# Side-chain replacements in a minibinder against a TIGR01244 family protein

The binder covers an exposed β-strand edge, with its neighboring helices and loops, on a TIGR01244 family protein from Hyphomicrobiales. All structures and binding effects described here are computed predictions, not measurements.

Target sequence: MDIKQIDDCFSTTGQIRPEQVEALAAEGYRLIVCNRPDGEDAGQPAFAEIAEAASKAGISAVHIPMTGAPTGAQVDALRNAMAGVDGKILGYCRSGARSQKIHAALND

Starting 93-residue binder: QQQQRSRSVRVEVYSRDGNYFLRLTDLYNGFALVRRFSEESLERSLRRFYRNFLQNYPIYFESSERTRERSNFTLEELLREFRRLIRRLRRRQ

Modelled complex:
Amino acid sequence: MDIKQIDDCFSTTGQIRPEQVEALAAEGYRLIVCNRPDGEDAGQPAFAEIAEAASKAGISAVHIPMTGAPTGAQVDALRNAMAGVDGKILGYCRSGARSQKIHAALND
Amino acid sequence: QQQQRSRSVRVEVYSRDGNYFLRLTDLYNGFALVRRFSEESLERSLRRFYRNFLQNYPIYFESSERTRERSNFTLEELLREFRRLIRRLRRRQ
């Protein structure tokens, strides 16, 4: 898993699998952000599968699917989901690029 | 006058493996949040979401026993419903 740290609390990566979530929780991640719409690729885990794994690991997950540049509604949703998180946050999509873009939009 | 198109946010509370979770589903935008909370943090979390997100949209409320739909919830109404649901979830455990 190739995780790119963006700032002190936010990192990005490509598609994760449900079986990786427990290890991520053990590494201090407390919120998983999915910026990938369901059904982009065959064999892609649905967000519901990731959220189920997150629940079992005792951490939070949010689905903010993006197909292009982040919208105001998507940025607001991310800001609200991150509020009060005491720990690391991991954003993912197919490659991590969309998660990097929406994180960058938080500062604009 | 702006015609308000109804946008429902489904709000659910449930427990799993000794943790409580708040599930918020924005049916219009397709966003979903599953957030872990403690009873102590419920009010803080809900006040934040209400102030920044929920008060601008019709809300309906769903539990494992009954489905409810309401618009223009006050924060205190939502807190009462969640406390009630948490008590019921405790009894099932």

The binder's third strand pairs with this edge, through backbone hydrogen bonds from Ala32 and Val34 to target His63 and Ala61. Each trial alters binder residues in the parent, the best design so far, and is compared with it.

## Trial 1: threonine in place of Ala32, aspartate in place of Arg51

Ala32 pairs with target His63, while Arg51, in the first helix, has no lasting contact. The variant ranks better and becomes the parent. Thr32 keeps the backbone bond and also rests against target Phe47; Asp51 remains unengaged. Threonine's added packing and preference for strands may explain the gain, although neither replacement is tested alone.

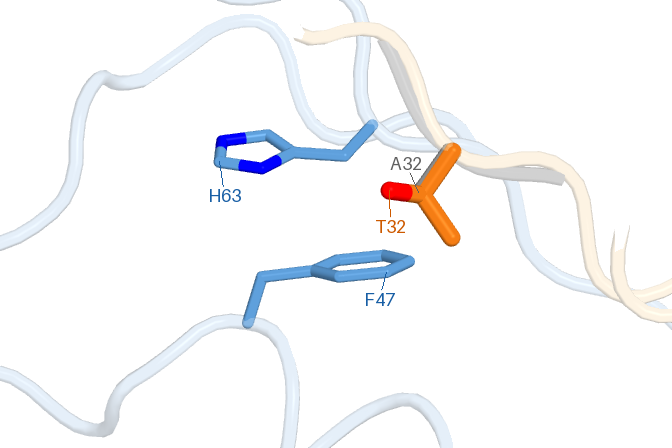
Threonine (orange) in place of Ala32 (gray), with target Phe47 and His63 (blue). In every panel, a dashed line is a polar contact in that particular model; the description keeps to bonds found in a majority of the models.

## Trial 2: tyrosines in place of Arg16 and Phe21

Arg16, in the first strand, forms a salt bridge with target Glu52 and lies against Ser55 and the like-charged Lys56. Phe21, in the binder's second strand, also meets Ser55. The pair is predicted to be severely damaging. Tyr16 touches only Lys56, and Tyr21 adds a hydrogen bond to the Ser55 backbone. Losing the salt bridge probably outweighs that bond and any relief of repulsion.

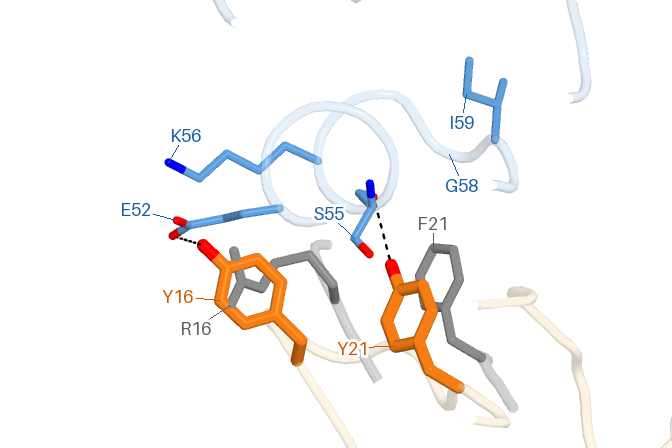
Tyrosines in place of Arg16 and Phe21, with target Glu52, Ser55 and Lys56.

## Trial 3: tryptophan in place of Arg36, tyrosine in place of Phe53

Arg36, in the third strand, hydrogen-bonds to the backbone of target Gly58 and, through its own backbone, to Ser60. Phe53, in the binder's first helix, grazes target Asn80. This design ranks worse. Trp36 covers target Gly58 and Ile59 and keeps the Ser60 bond, while Tyr53 settles against Asn80. The extra packing apparently cannot replace the lost Gly58 bond.

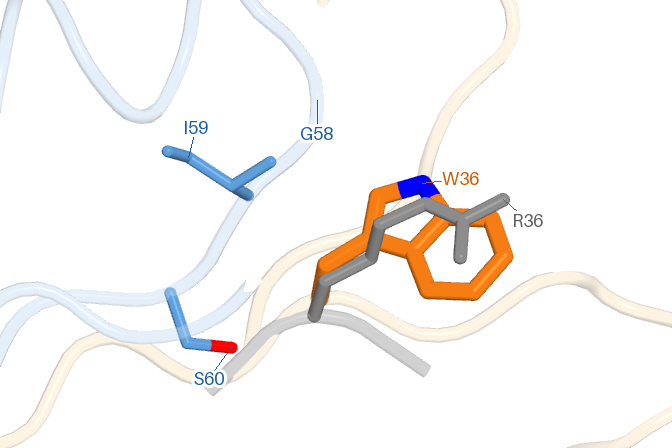
Tryptophan in place of Arg36, with target Gly58, Ile59 and Ser60.

## Trial 4: serine in place of Phe31, tyrosine in place of Asn52

Phe31, in the third strand, spans target Ile64, Pro65, Ala73, Gln74 and Ala77. The binder's helical Asn52 brushes target Asn80. By the model, the variant is far less likely to bind, and it cannot be reliably placed. Small, polar serine probably leaves this mostly hydrophobic patch uncovered, though Tyr52 may contribute.

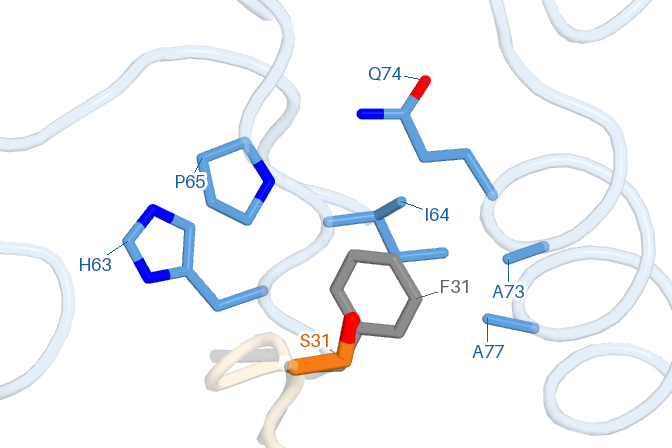
Serine in place of Phe31, with target Ile64, Pro65, Ala73 and Ala77.

## Trial 5: proline in place of Gly30, methionine in place of Leu33

In the third strand, Gly30 skims target His63 and Pro65, and Leu33 sits against target Val62. The replacements are computed to be strongly unfavorable, leaving no dependable binding mode. Proline restricts the backbone and lacks an amide hydrogen, so it may distort the pairing strand.

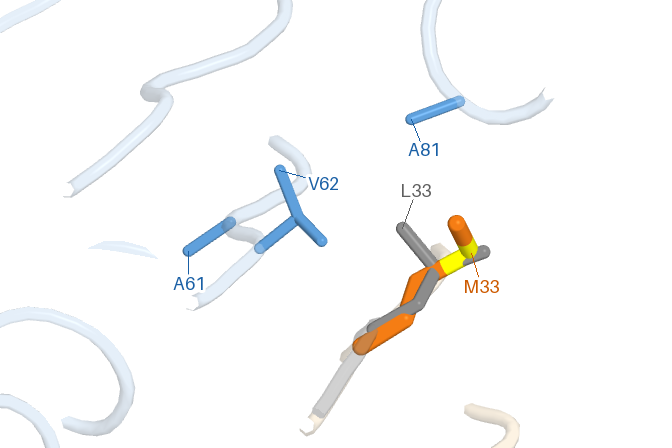
Methionine in place of Leu33, with target Ala61, Val62 and Ala81.

## Trial 6: tryptophan in place of Gly30, asparagine in place of Arg48

Gly30 lies near target His63 and Pro65; Arg48, in the binder's first helix, leans on target Ala83. The design ranks far worse, and its placement is uncertain. Tryptophan may not fit the space or backbone shape that glycine allows.

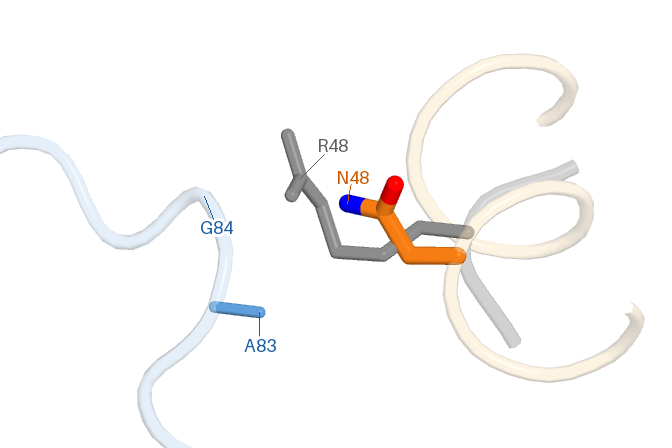
Asparagine in place of Arg48, overlaid on the parent's pose, with target Ala83 and Gly84.

## Trial 7: serine in place of Tyr14, leucine in place of Arg48

Tyr14, in the first strand, hydrogen-bonds to target Ser55, and Arg48 meets target Ala83. Predicted damage is large, and no credible complex emerges. Serine is probably too short to reach Ser55, although Leu48 could share responsibility.

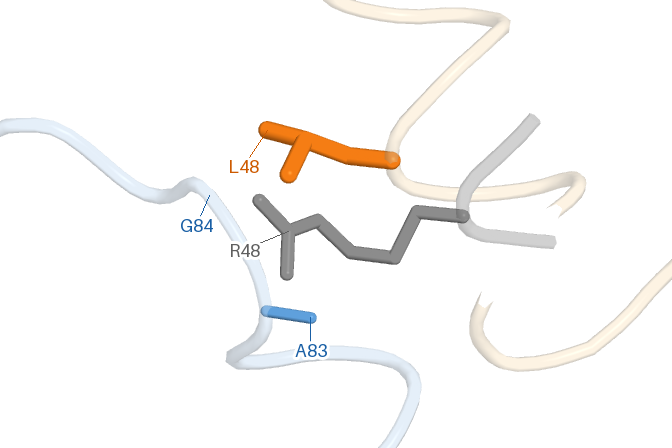
Leucine in place of Arg48, with target Ala83 and Gly84.

## Trial 8: valine in place of Leu33, glutamate in place of Asn52

Leu33 contacts target Val62, and Asn52 just reaches target Asn80. Binding becomes much less likely, by the model, and the new contacts are unresolved. Shorter valine may underfill the space over Val62, while glutamate may bring an unpaired charge to the interface.

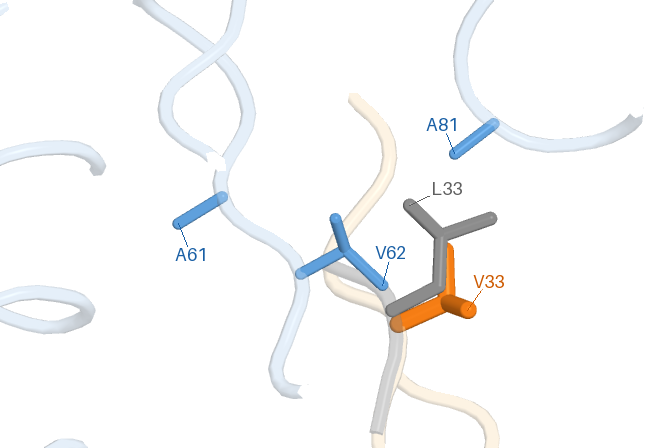
Valine in place of Leu33, with target Ala61, Val62 and Ala81.

## Trial 9: methionine in place of Arg36, tyrosine in place of Phe49

Arg36 bonds to target Gly58 and Ser60, while the binder's helical Phe49 grazes target Asn80. The variant ranks far worse, with no trustworthy orientation. Methionine's side chain cannot donate a hydrogen bond to Gly58, which may explain part of the loss.

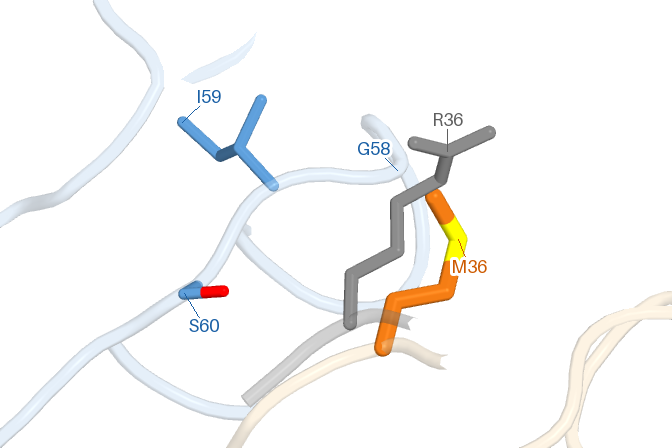
Methionine in place of Arg36, with target Gly58, Ile59 and Ser60.

## Trial 10: alanine in place of Phe31, glutamate in place of Thr32

Phe31 covers the patch around target Ile64, and Thr32 engages target Phe47 and His63. This combination is computed to be highly unfavorable and yields no well-defined complex. It probably strips nonpolar packing from both faces of the strand and puts a charge beside Phe47.

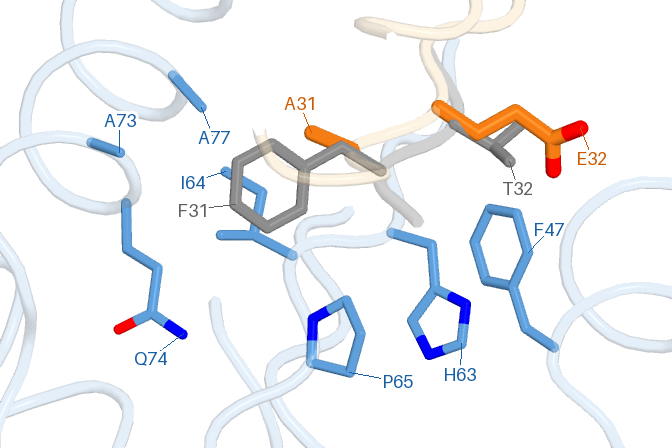
Alanine and glutamate in place of Phe31 and Thr32, with target Phe47, His63 and Ile64.

## Trial 11: leucine in place of Phe31, serine in place of Arg36

Phe31 and Arg36 hold opposite ends of the pairing strand, at target Ile64 and Gly58. Replacing both is predicted to be very damaging, and the binder's position becomes unclear. Leucine stays hydrophobic, so serine's short reach toward Gly58 may matter more.

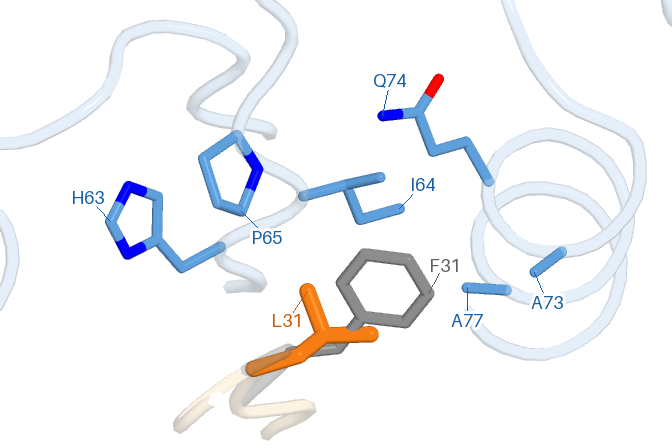
Leucine in place of Phe31, overlaid on the parent's pose, with target Ile64, Pro65 and Ala77.

## Trial 12: leucine in place of Asn29, isoleucine in place of Phe31

Loop residue Asn29 brushes target Ala73, within the patch under Phe31. The pair is predicted to be advantageous and is carried forward. Leu29 now rests on Ala73, and Ile31 on target Ile64. Two aliphatic side chains seem to share this patch effectively, and β-branched isoleucine may also steady the strand.

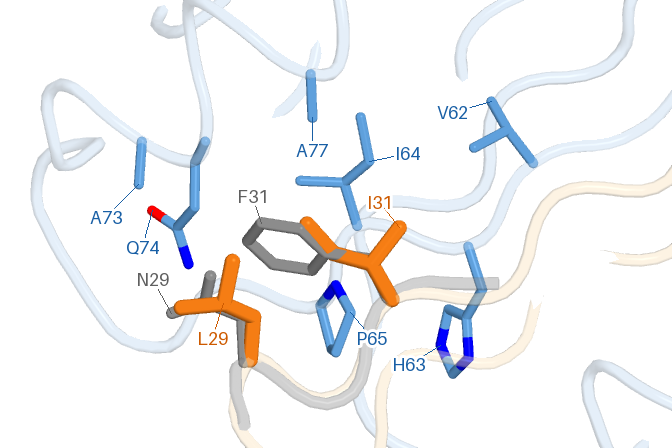
Leucine and isoleucine in place of Asn29 and Phe31, with target Ile64, Ala73 and Ala77.

## Trial 13: asparagine in place of Phe21, arginine in place of Phe61

Phe21 lies against target Ser55, and Phe61, in a binder loop, skims target Ala73. The design ranks far worse and lacks a reliable binding mode. Exchanging two aromatic rings for polar groups may weaken both the interface and the binder's fold.

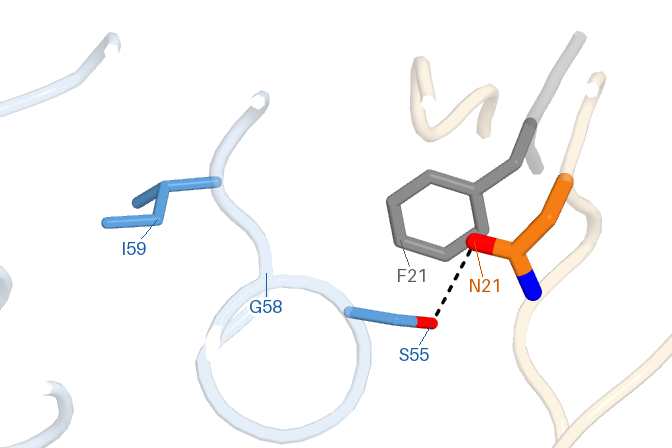
Asparagine in place of Phe21, with target Ser55, Gly58 and Ile59.

## Trial 14: serine in place of Ile31, leucine in place of Phe61

Ile31 sits on target Ile64, while Phe61 hardly reaches target Ala73. By the model, this variant is less likely to bind. Ser31 only grazes the patch and Leu61 has no persistent contact, although binder Arg35 gains hydrogen bonds to the backbone of target Ala81 and Ala83. Lost hydrophobic packing probably dominates.

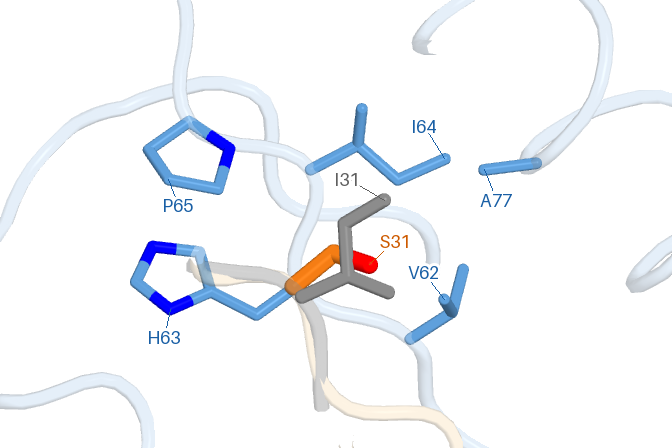
Serine in place of Ile31, with target His63, Ile64, Pro65 and Ala77.

## Trial 15: phenylalanine in place of Leu33, alanine in place of Leu89

Leu33 meets target Val62; Leu89, in the binder's second helix, has no stable target contact. The replacements are computed to be favorable, and both enter the parent. Phe33 spans target Val62, Ala77 and Ala81, and binder Ile31 now also reaches Ala77. The ring plausibly fills nonpolar space between the target's strand and helix, though Ala89's share is unknown.

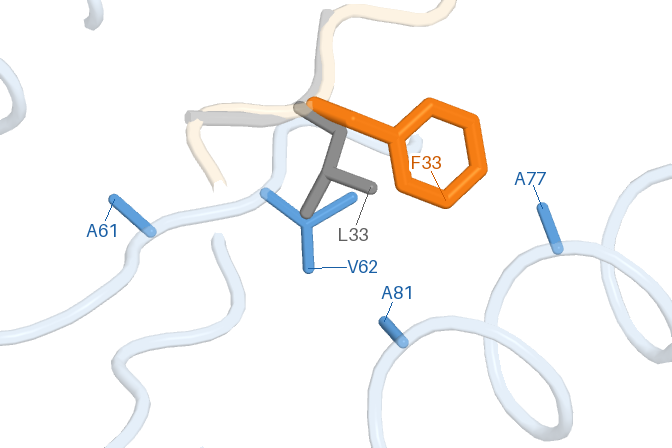
Phenylalanine in place of Leu33, with target Val62, Ala77 and Ala81.

## Trial 16: leucines in place of Arg16 and Arg36

Arg16 pairs with target Glu52, while Arg36 bonds to target Gly58 and Ser60 and lies along Ile59. The variant ranks worse. Leu16 touches target Ser55 and Lys56, and Leu36 retains only its backbone bond to Ser60. The missing salt bridge and Gly58 bond are the likely cost.

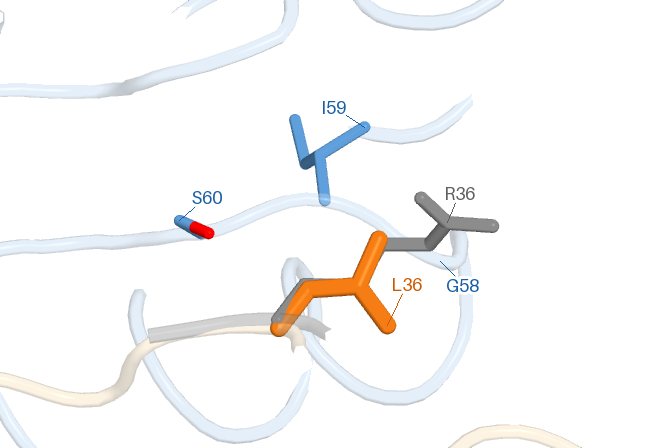
Leucine in place of Arg36, with target Gly58, Ile59 and Ser60.

## Trial 17: glutamine in place of Asn19, leucine in place of Arg35

Second-strand Asn19 brushes target Gly58, and third-strand Arg35 skims target Ser60, Ala83 and Gly84. The change is predicted to be damaging. Gln19 still brushes Gly58, Leu35 grazes only Ser60, and binder Ile31 gains contact with target Gln74. These small shifts do not explain the result.

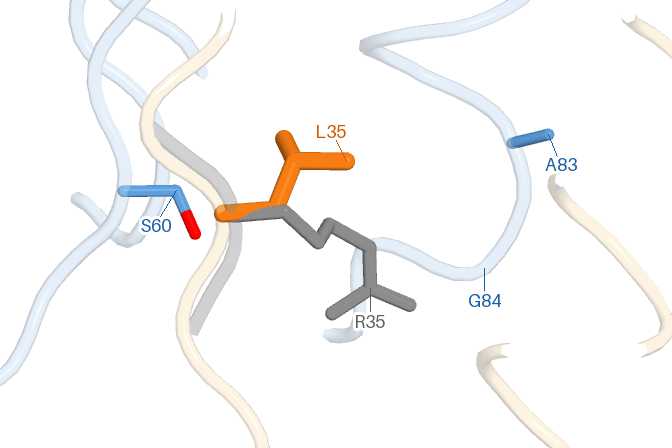
Leucine in place of Arg35, with target Ser60, Ala83 and Gly84.

## Trial 18: glutamate in place of Leu27, isoleucine in place of Arg48

In this parent, neither loop residue Leu27 nor Arg48 consistently touches the target. The pair is predicted to be tolerated, ranking about the same, and is not carried forward. Neither new residue engages the target, which may explain the neutral result, although binder Ile31 and Phe33 lose contact with target Ala77.

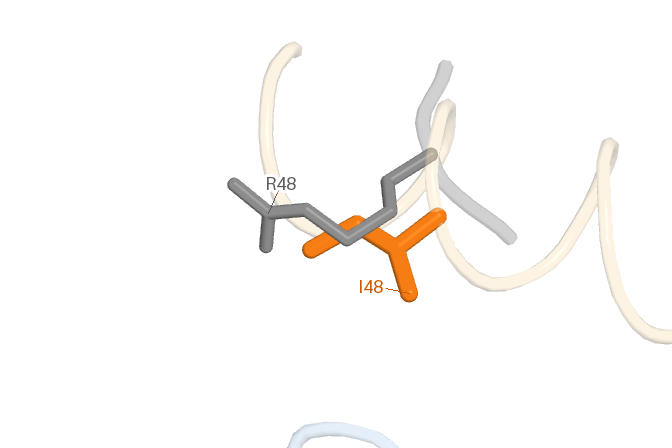
Isoleucine in place of Arg48, with no target residue near enough to draw.

## The resulting design and what the predictions favor

The best design comes from trial 15: QQQQRSRSVRVEVYSRDGNYFLRLTDLYLGITFVRRFSEESLERSLRRFYDNFLQNYPIYFESSERTRERSNFTLEELLREFRRLIRRARRRQ

It carries Leu29, Ile31, Thr32, Phe33, Asp51 and Ala89, ranks far better than the start, and has a confidently predicted interface.

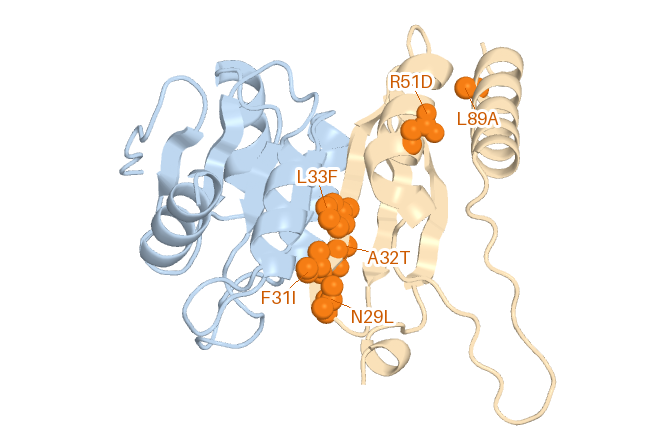
The final complex, with the target pale blue, the binder pale orange and replaced side chains as orange spheres.

Because replacements come in pairs, preferences at single positions are inferences. The predictions favor a binder strand whose positions 32 and 34 pair with target His63 and Ala61, with threonine at 32 against target Phe47. They favor hydrophobic Leu29, Ile31 and Phe33 over the target's Val62, Ile64, Ala73, Ala77 and Ala81.

Beside this core, the model prefers Arg16 for the salt bridge to target Glu52, Arg36 for the backbone of target Gly58, and aromatic Tyr14 and Phe21 around target Ser55. It disfavors designs that remove those arginines or Arg35, put serine or alanine at 31, charge position 32, put valine or methionine at 33, or carry proline or tryptophan in place of Gly30.